Researcher: The starting design is a nanobody against a DUF1048 domain-containing protein from Paenibacillus.

Target: MTLRDIFEGKKKWRAHVARVKALPREYQTVYAEIQKYLFKAGPAEVTEGNDLLAGILDLFEEGAGMGKGVLEVTGRDVAAFCDDLIKESSL

Nanobody: EVQLVESGGGLVQTGDSLRLSCAASGSSGPPVLFAWFRQAPGKQRELVARVILVSLTKYADFAKVRFTISRDTAKQTVYLQMSSLRPEDTAVYYCAVGFNRETYWGQGTQVTVSS

Modelled complex:
């Protein structure tokens, strides 16, 4: 692992965090809960988890752009949303 | 509950293209997974392609070059663009969605590719 790899990872992570902070507040709250859930119960591989988190942001940005509430995007059972993500991404 | 309406199947000739559509309704939130499966007579149902969230896609080996899955999250609709169709693509194509820890299946649409 080189110094460039470290900075590239930090830069990508900071860009990801900036996208989260640009979301409406209700989306940020649910995103934080989803992130916690996925790291606790989800796949062990960090790289696969990062793709999944980026995909969740894509979905949230689309929903926010349409003026939808965050639970209209995830469904009211956010844990079920996460369980489905874990199940389907591991195939 | 969740209802799936598949469309776009039919009889075509080798080399033709088809676009399958599947619209999901009746869910209390958007499905996490959209997928296409197919089943030829006497064979097991097999994955063609799936997408989770907006654009996290996976394809069966036979589909990687010739088929494209996409979804429209506003319409809760998934598409399968099939090109360069061959007789071995003849099958019933099924839409599947994952939501609320369940998997829901459409009734299927027939695709027949003549030589």
């Amino acid at each position: 692992m080189t110094l460039r790899d470290i900075f590239e990872g930090k830069k990508k992570w900071r860009a990801h965090v900036a996208r989260v902070k640009a979301l409406p507040r209700e989306y940020q709250t649910v995103y934080a809960e989803i992130q916690k859930y996925l790291f606790k119960a989800g796949p062990a591989e960090v790289t696969e988890g990062n793709d999944l988190l980026a995909g969740i942001l894509d979905l949230f940005e689309e929903g926010a752009g349409m003026g939808k509430g965050v639970l209209e995007v995830t469904g009211r059972d956010v844990a079920a949303f996460c369980d489905d993500l874990i199940k389907e991404s591991s195939l | 509950e969740v209802q799936l309406v598949e469309s776009g199947g039919g009889l075509v000739q080798t080399g033709d293209s088809l676009r399958l559509s599947c619209a999901a309704s009746g869910s209390s939130g958007p499905p996490v997974l959209f997928a296409w499966f197919r089943q030829a007579p006497g064979k097991q149902r097999e994955l063609v392609a799936r997408v989770i969230l907006v654009s996290l896609t996976k394809y069966a080996d036979f589909a990687k070059v010739r088929f494209t899955i996409s979804r429209d999250t506003a319409k809760q609709t998934v598409y399968l663009q099939m090109s360069s169709l061959r007789p071995e693509d003849t099958a019933v194509y099924y839409c599947a969605v994952g939501f609320n820890r369940e998997t829901y299946w459409g009734q299927g649409t027939q695709v027949t590719v003549s030589s």

How does it sit?

Modeller: Every structure and outcome here is a computed prediction, plausible but unconfirmed by measurement. Numbering runs sequentially along each chain, without an antibody scheme.

The site is largely helical. In CDR1, P30 rests on target V73, V32 on F81, D84 and L85, and L33 on E88. In CDR2, L53 lies against target G55, I56, F81 and L85, while I52, V54, L56 and K58 make surrounding contacts. In CDR3, the backbones of N100 and R101 hydrogen-bond to target D84, and R101 forms salt bridges with target D77 and D83. Framework T73 hydrogen-bonds to target E62. This design is our initial template, the running best on which each step builds.

Researcher: What does G29H/V32F do in CDR1?

Modeller: Predicted binding is about the same, so the template stays. H29 settles against target T74 and G75, where glycine only grazed the surface. F32 keeps valine's partners, and binder L53 gains target L59, but P30 loses target V73. Neither change is assessed alone.

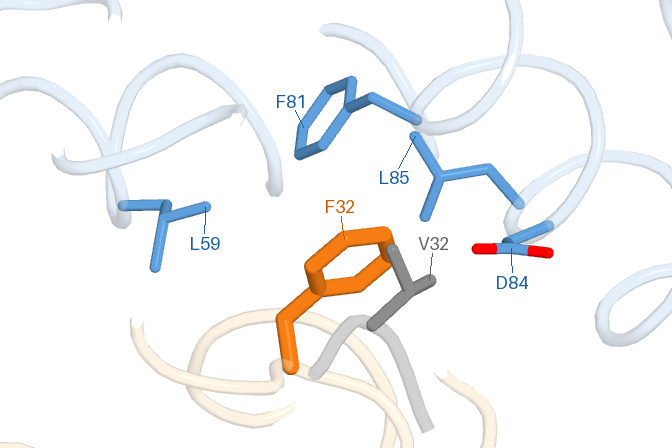
V32F beside target L59, F81, D84 and L85, with the old side chain gray, the new one orange and target residues blue. The close-ups each come from a single predicted structure, whose polar contacts are dashed; the text follows the consensus of the predictions, so the two can differ.

Researcher: And S28D, in the same loop?

Modeller: It ties with the template in silico and is dropped. Serine brushes target G75, whereas aspartate forms a salt bridge with R76. The charges are complementary, yet bring no evident benefit.

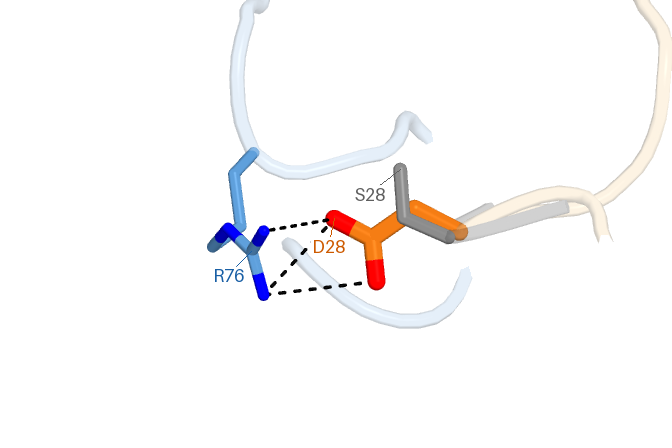
S28D beside target R76.

Researcher: What about V54L in CDR2?

Modeller: The modelled interface improves, and V54L enters the template. Leucine keeps valine's contacts with target D58 and L59 and also reaches E62. Its extra carbon plausibly helps it span this stretch of helix.

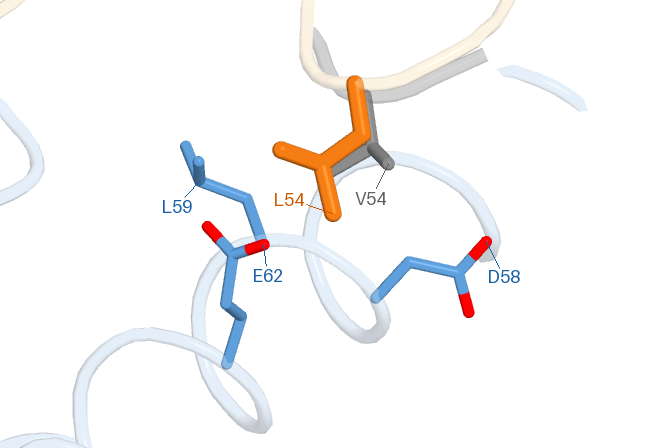
V54L with target D58, L59 and E62.

Researcher: How does L56R in CDR2 fare?

Modeller: It makes no appreciable difference in silico, so leucine stays. Leucine lies against target D51 and L52, while arginine hydrogen-bonds to the D51 backbone and leans on A54 and G55. CDR1 contacts shift too, with V32 trading target D84 and L85 for L59. The gains and losses may cancel.

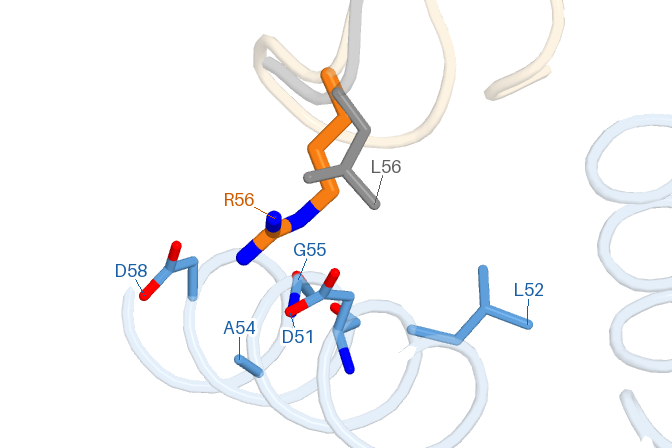
L56R among target D51, L52, A54, G55 and D58.

Researcher: And L56W?

Modeller: It underperforms in silico and is discarded. Tryptophan meets the same target residues as leucine, D51 and L52, while binder L33 loses target L91. The large ring finds no new partner and may nudge the binder out of position.

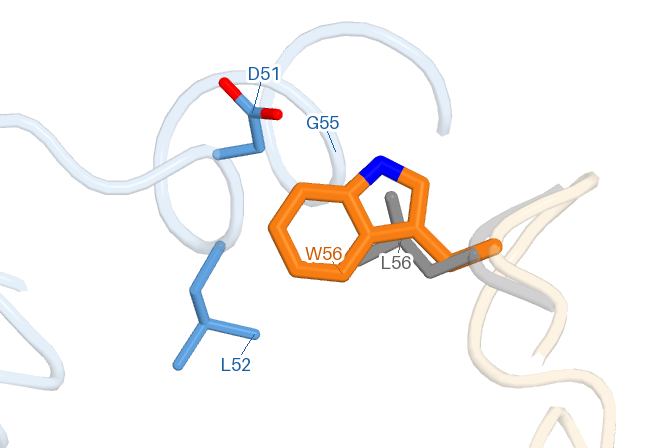
L56W near target D51, L52 and G55.

Researcher: What happens with L53Y/L56F, both in CDR2?

Modeller: Predicted binding is far weaker, and both leucines stay. The variant has no reliable placement, so its contacts cannot be described. Binder L53 normally occupies the hydrophobic patch around target I56, F81 and L85, where a bulky, hydroxyl-tipped tyrosine might fit poorly. Either change, or both, could be responsible.

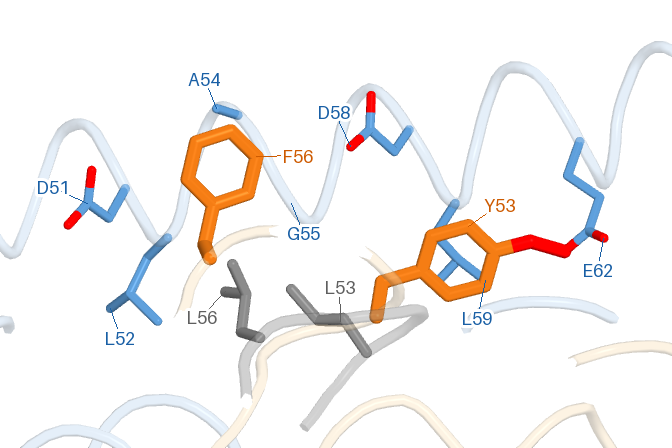
L53Y/L56F with target D51, L52, A54, G55, D58, L59 and E62.

Researcher: What does V32I do in CDR1?

Modeller: The modelled interface is no better or worse, and valine remains. Isoleucine keeps target F81 and L85 but lets go of D84. Binder I52 gains target L85, while L33 loses target L91. The hydrophobic patch seems to tolerate a larger side chain here without rewarding it.

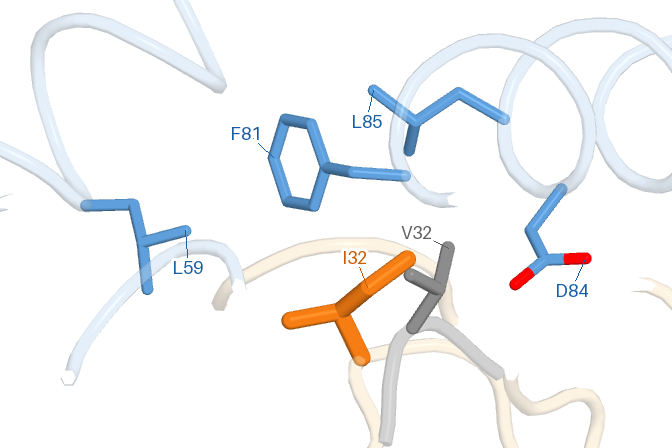
V32I beside target L59, F81, D84 and L85.

Researcher: And L56V, back in CDR2?

Modeller: Predicted binding holds steady, leaving the template as it is. The shorter valine gives up leucine's packing against target D51 and L52 and only skims D51 and G55. That suggests the packing contributes little.

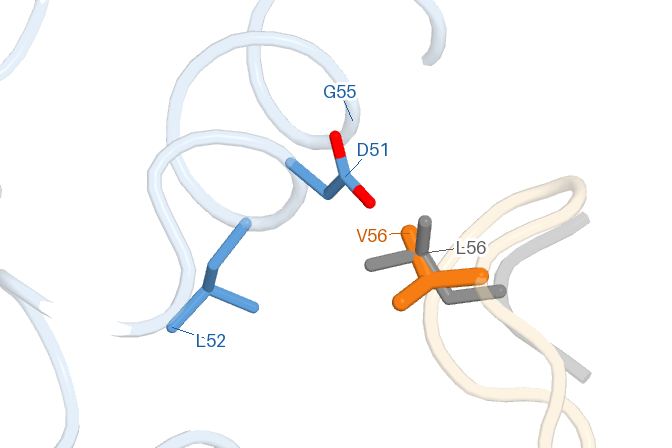
L56V near target D51, L52 and G55.

Researcher: What about N100G in CDR3?

Modeller: The modelled interface deteriorates sharply, so asparagine is kept. The backbone hydrogen bond to target D84 survives, and although binder I52 loses target E88, the contacts hardly explain so large a drop. Glycine's flexibility may make the loop's binding shape harder to hold.

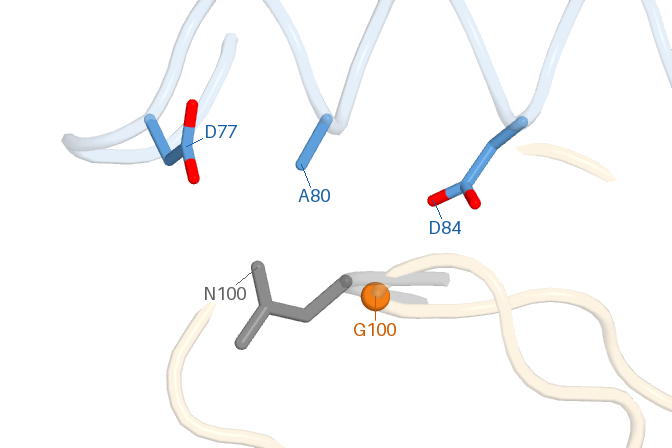
N100G with target D77, A80 and D84.

Researcher: How does P30D in CDR1 compare?

Modeller: It outperforms the template in silico and is carried forward alongside V54L. Proline simply rests on target V73. Aspartate keeps that contact, adds target L59, forms a salt bridge with K68 and makes a backbone-to-backbone hydrogen bond with V73. Proline lacks an amide hydrogen and restricts the backbone, so its removal may be what permits that bond.

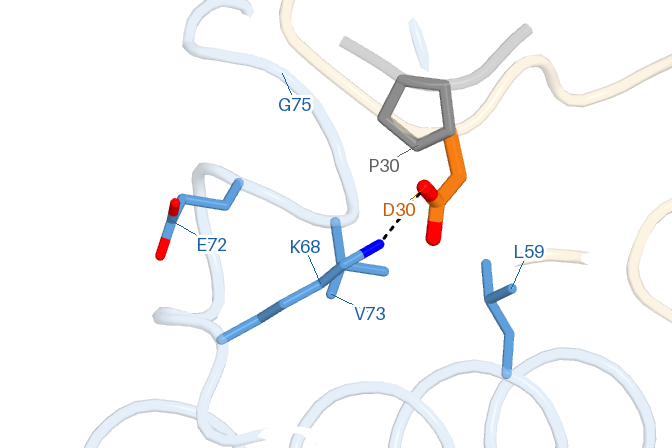
P30D among target L59, K68, E72, V73 and G75.

Researcher: And I52D in CDR2?

Modeller: Predicted binding becomes much weaker, and the change is dropped. Isoleucine lies against target E88 and S89, but aspartate finds no lasting partner. Neighbouring CDR2 contacts rearrange, and binder D30 loses its packing against target L59 and V73. Replacing a hydrophobic group with a negative charge beside E88 probably causes repulsion.

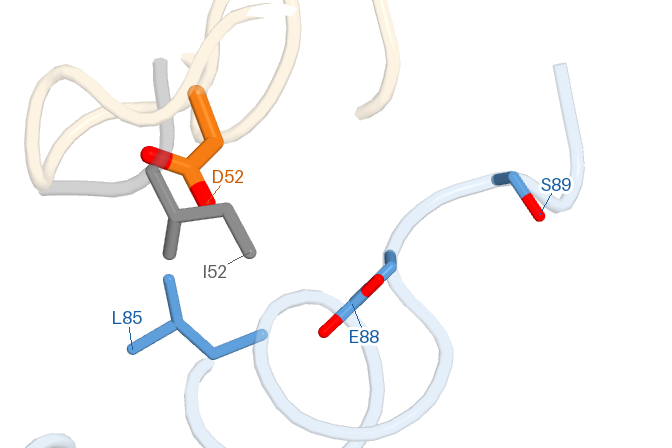
I52D near target L85, E88 and S89.

Researcher: What does S28Y do in CDR1?

Modeller: It performs on a par with the template in silico, so serine stays. Tyrosine spreads over target L71, E72 and R76, where serine makes only glancing contact. As with aspartate, added contact here seems to matter little.

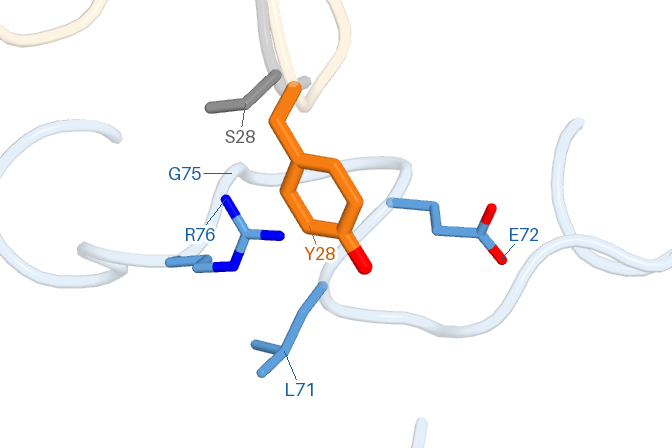
S28Y beside target L71, E72, G75 and R76.

Researcher: And F99D in CDR3?

Modeller: Predicted binding is essentially unchanged, and phenylalanine remains. It only brushes target T74 and D84, and aspartate just grazes D84. Such loose engagement may explain why an acid is tolerated here.

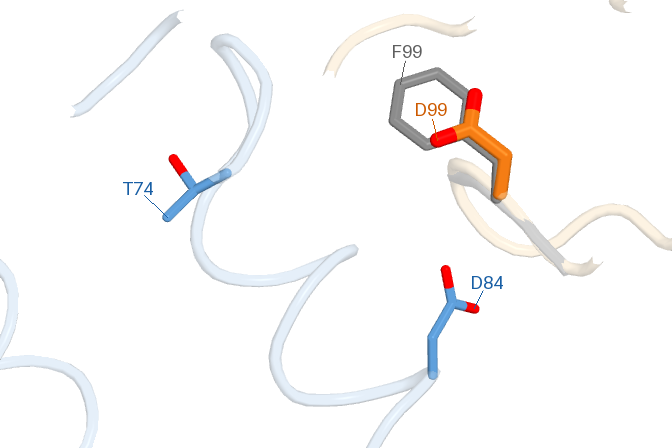
F99D with target T74 and D84.

Researcher: What comes of L54H in CDR2?

Modeller: This step underperforms in silico, so the template keeps leucine. Histidine holds on to target D58 but loses L59 and E62. A flat, polar ring probably suits the surface around L59 less well than an aliphatic side chain.

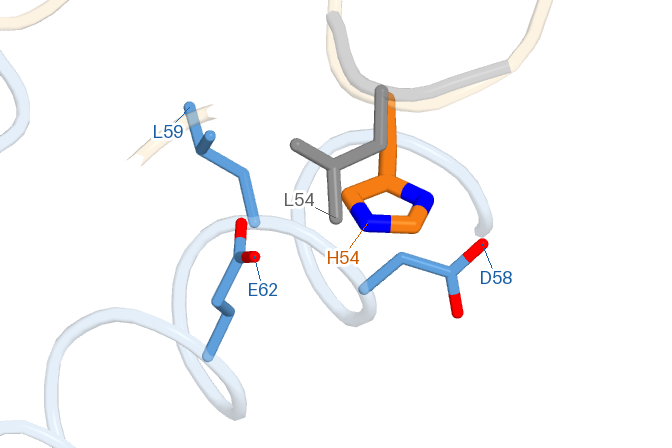
L54H beside target D58, L59 and E62.

Researcher: How about D30V in CDR1?

Modeller: The two are level in silico, and aspartate stays. Valine loses the salt bridge to target K68 but preserves the packing against L59 and V73 and the backbone bond to V73. The earlier gain over proline therefore probably owes more to those shared features than to charge.

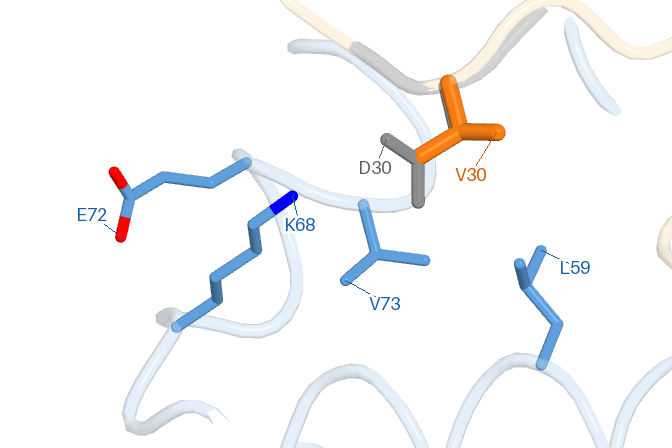
D30V among target L59, K68, E72 and V73.

Researcher: What does I52L/G98T do, across CDR2 and CDR3?

Modeller: Predicted binding is stronger, and both changes join the template. Binder L52 keeps isoleucine's contacts with target E88 and S89. Where glycine scarcely reached target D84, T98 sits against D84 and E88 and hydrogen-bonds to E88. Binder R50 also gains a salt bridge with E88 and a hydrogen bond to its backbone. Giving that glutamate polar partners plausibly helps, though neither change can be credited alone.

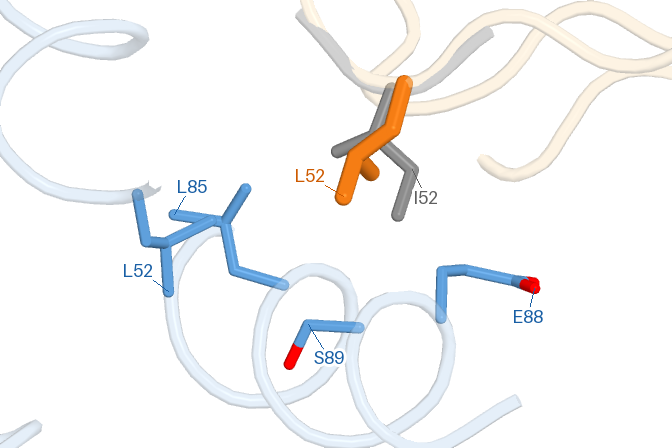
I52L with target L52, L85, E88 and S89.

Researcher: And L54V, restoring the starting CDR2 residue?

Modeller: The modelled interface is about as good, and leucine stays. Valine now reaches target D58, L59 and E62, just as leucine does. Binder R50 adds packing against target E88, while framework T73 loses its packing against target E62. Leucine's earlier advantage apparently depends on the surrounding design.

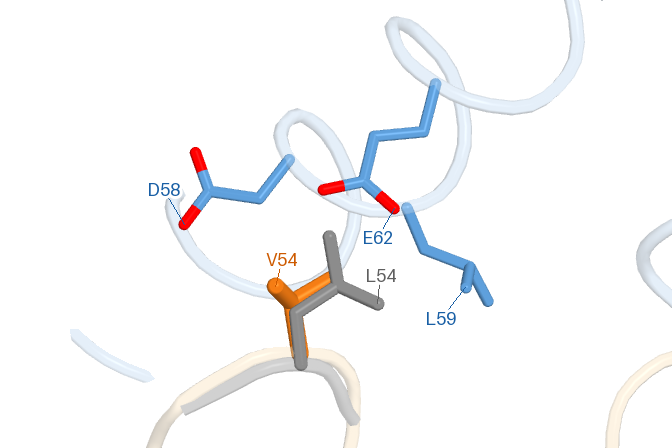
L54V beside target D58, L59 and E62.

Researcher: What about R101F in CDR3?

Modeller: The modelled interface deteriorates, so arginine is retained. Phenylalanine preserves the contacts with target A80 and D83 and the backbone bond to D84, but cannot form arginine's salt bridges with D77 and D83. Losing that charge pairing is the likely cost, despite binder L52 gaining target L85.

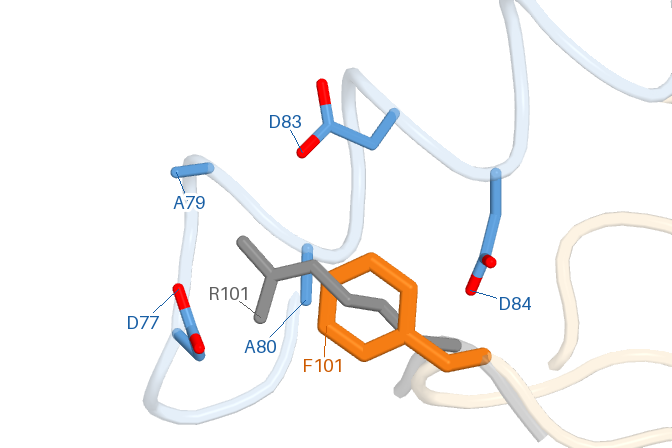
R101F among target D77, A79, A80, D83 and D84.

Researcher: And L33I in CDR1?

Modeller: Predicted binding is weaker, and the change is left out. Both isomers touch target E88, but with isoleucine, binder T98 loses its packing against that residue. Branching closer to the backbone may disturb the fit around E88.

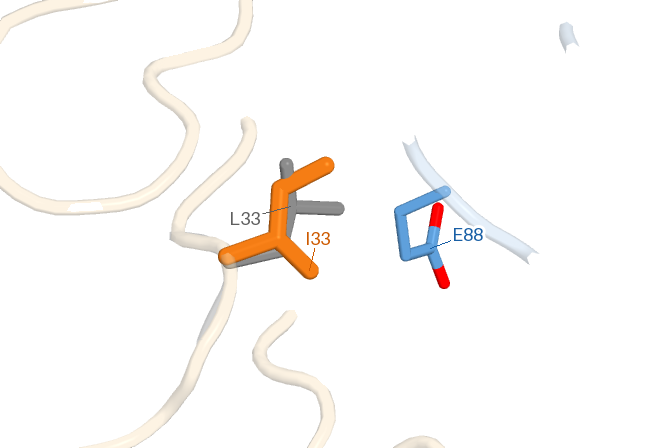
L33I beside target E88.

Researcher: Which design is best overall?

Modeller: The template carrying P30D/I52L/V54L/G98T, which far outperforms the starting design in silico and has a confidently predicted interface.

Final sequence: EVQLVESGGGLVQTGDSLRLSCAASGSSGDPVLFAWFRQAPGKQRELVARVLLLSLTKYADFAKVRFTISRDTAKQTVYLQMSSLRPEDTAVYYCAVTFNRETYWGQGTQVTVSS

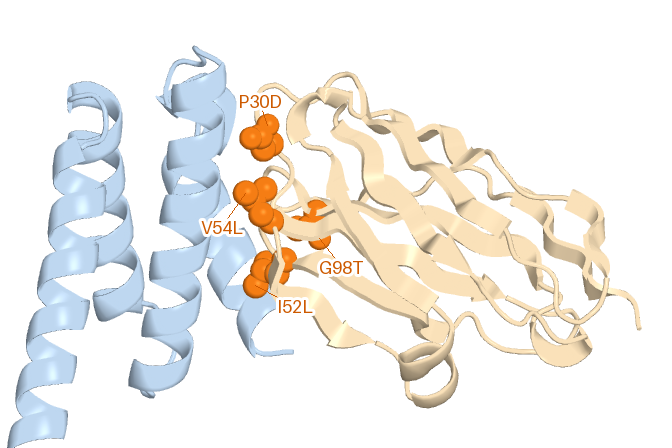
The whole final complex, with the target pale blue, the binder pale orange and side chains that differ from the start as orange spheres.

Researcher: So what does this target want from a binder?

Modeller: The predictions favor nonpolar side chains over the target's I56, L59, F81 and L85, with polar partners for the nearby acids. On the binder, that means keeping L53, a hydrophobic residue at 32, and leucine at 54, where valine can also serve in the final setting. Position 30 does well with aspartate or valine, both of which lie against target L59 and V73 and bond to the V73 backbone.

Around target E88, the favored binder arrangement combines L33, R50, L52 and T98. Binder N100 and R101 hold target D84 through their backbones, and R101 supplies the positive charge for target D77 and D83.

The predictions argue against an acid at binder position 52, glycine at 100, phenylalanine at 101, histidine at 54, isoleucine at 33, tryptophan at 56, and the aromatic pair L53Y/L56F. The changes at 28 and 99 make little difference, even when they add a salt bridge or packing, so a new contact alone is no assurance of stronger predicted binding.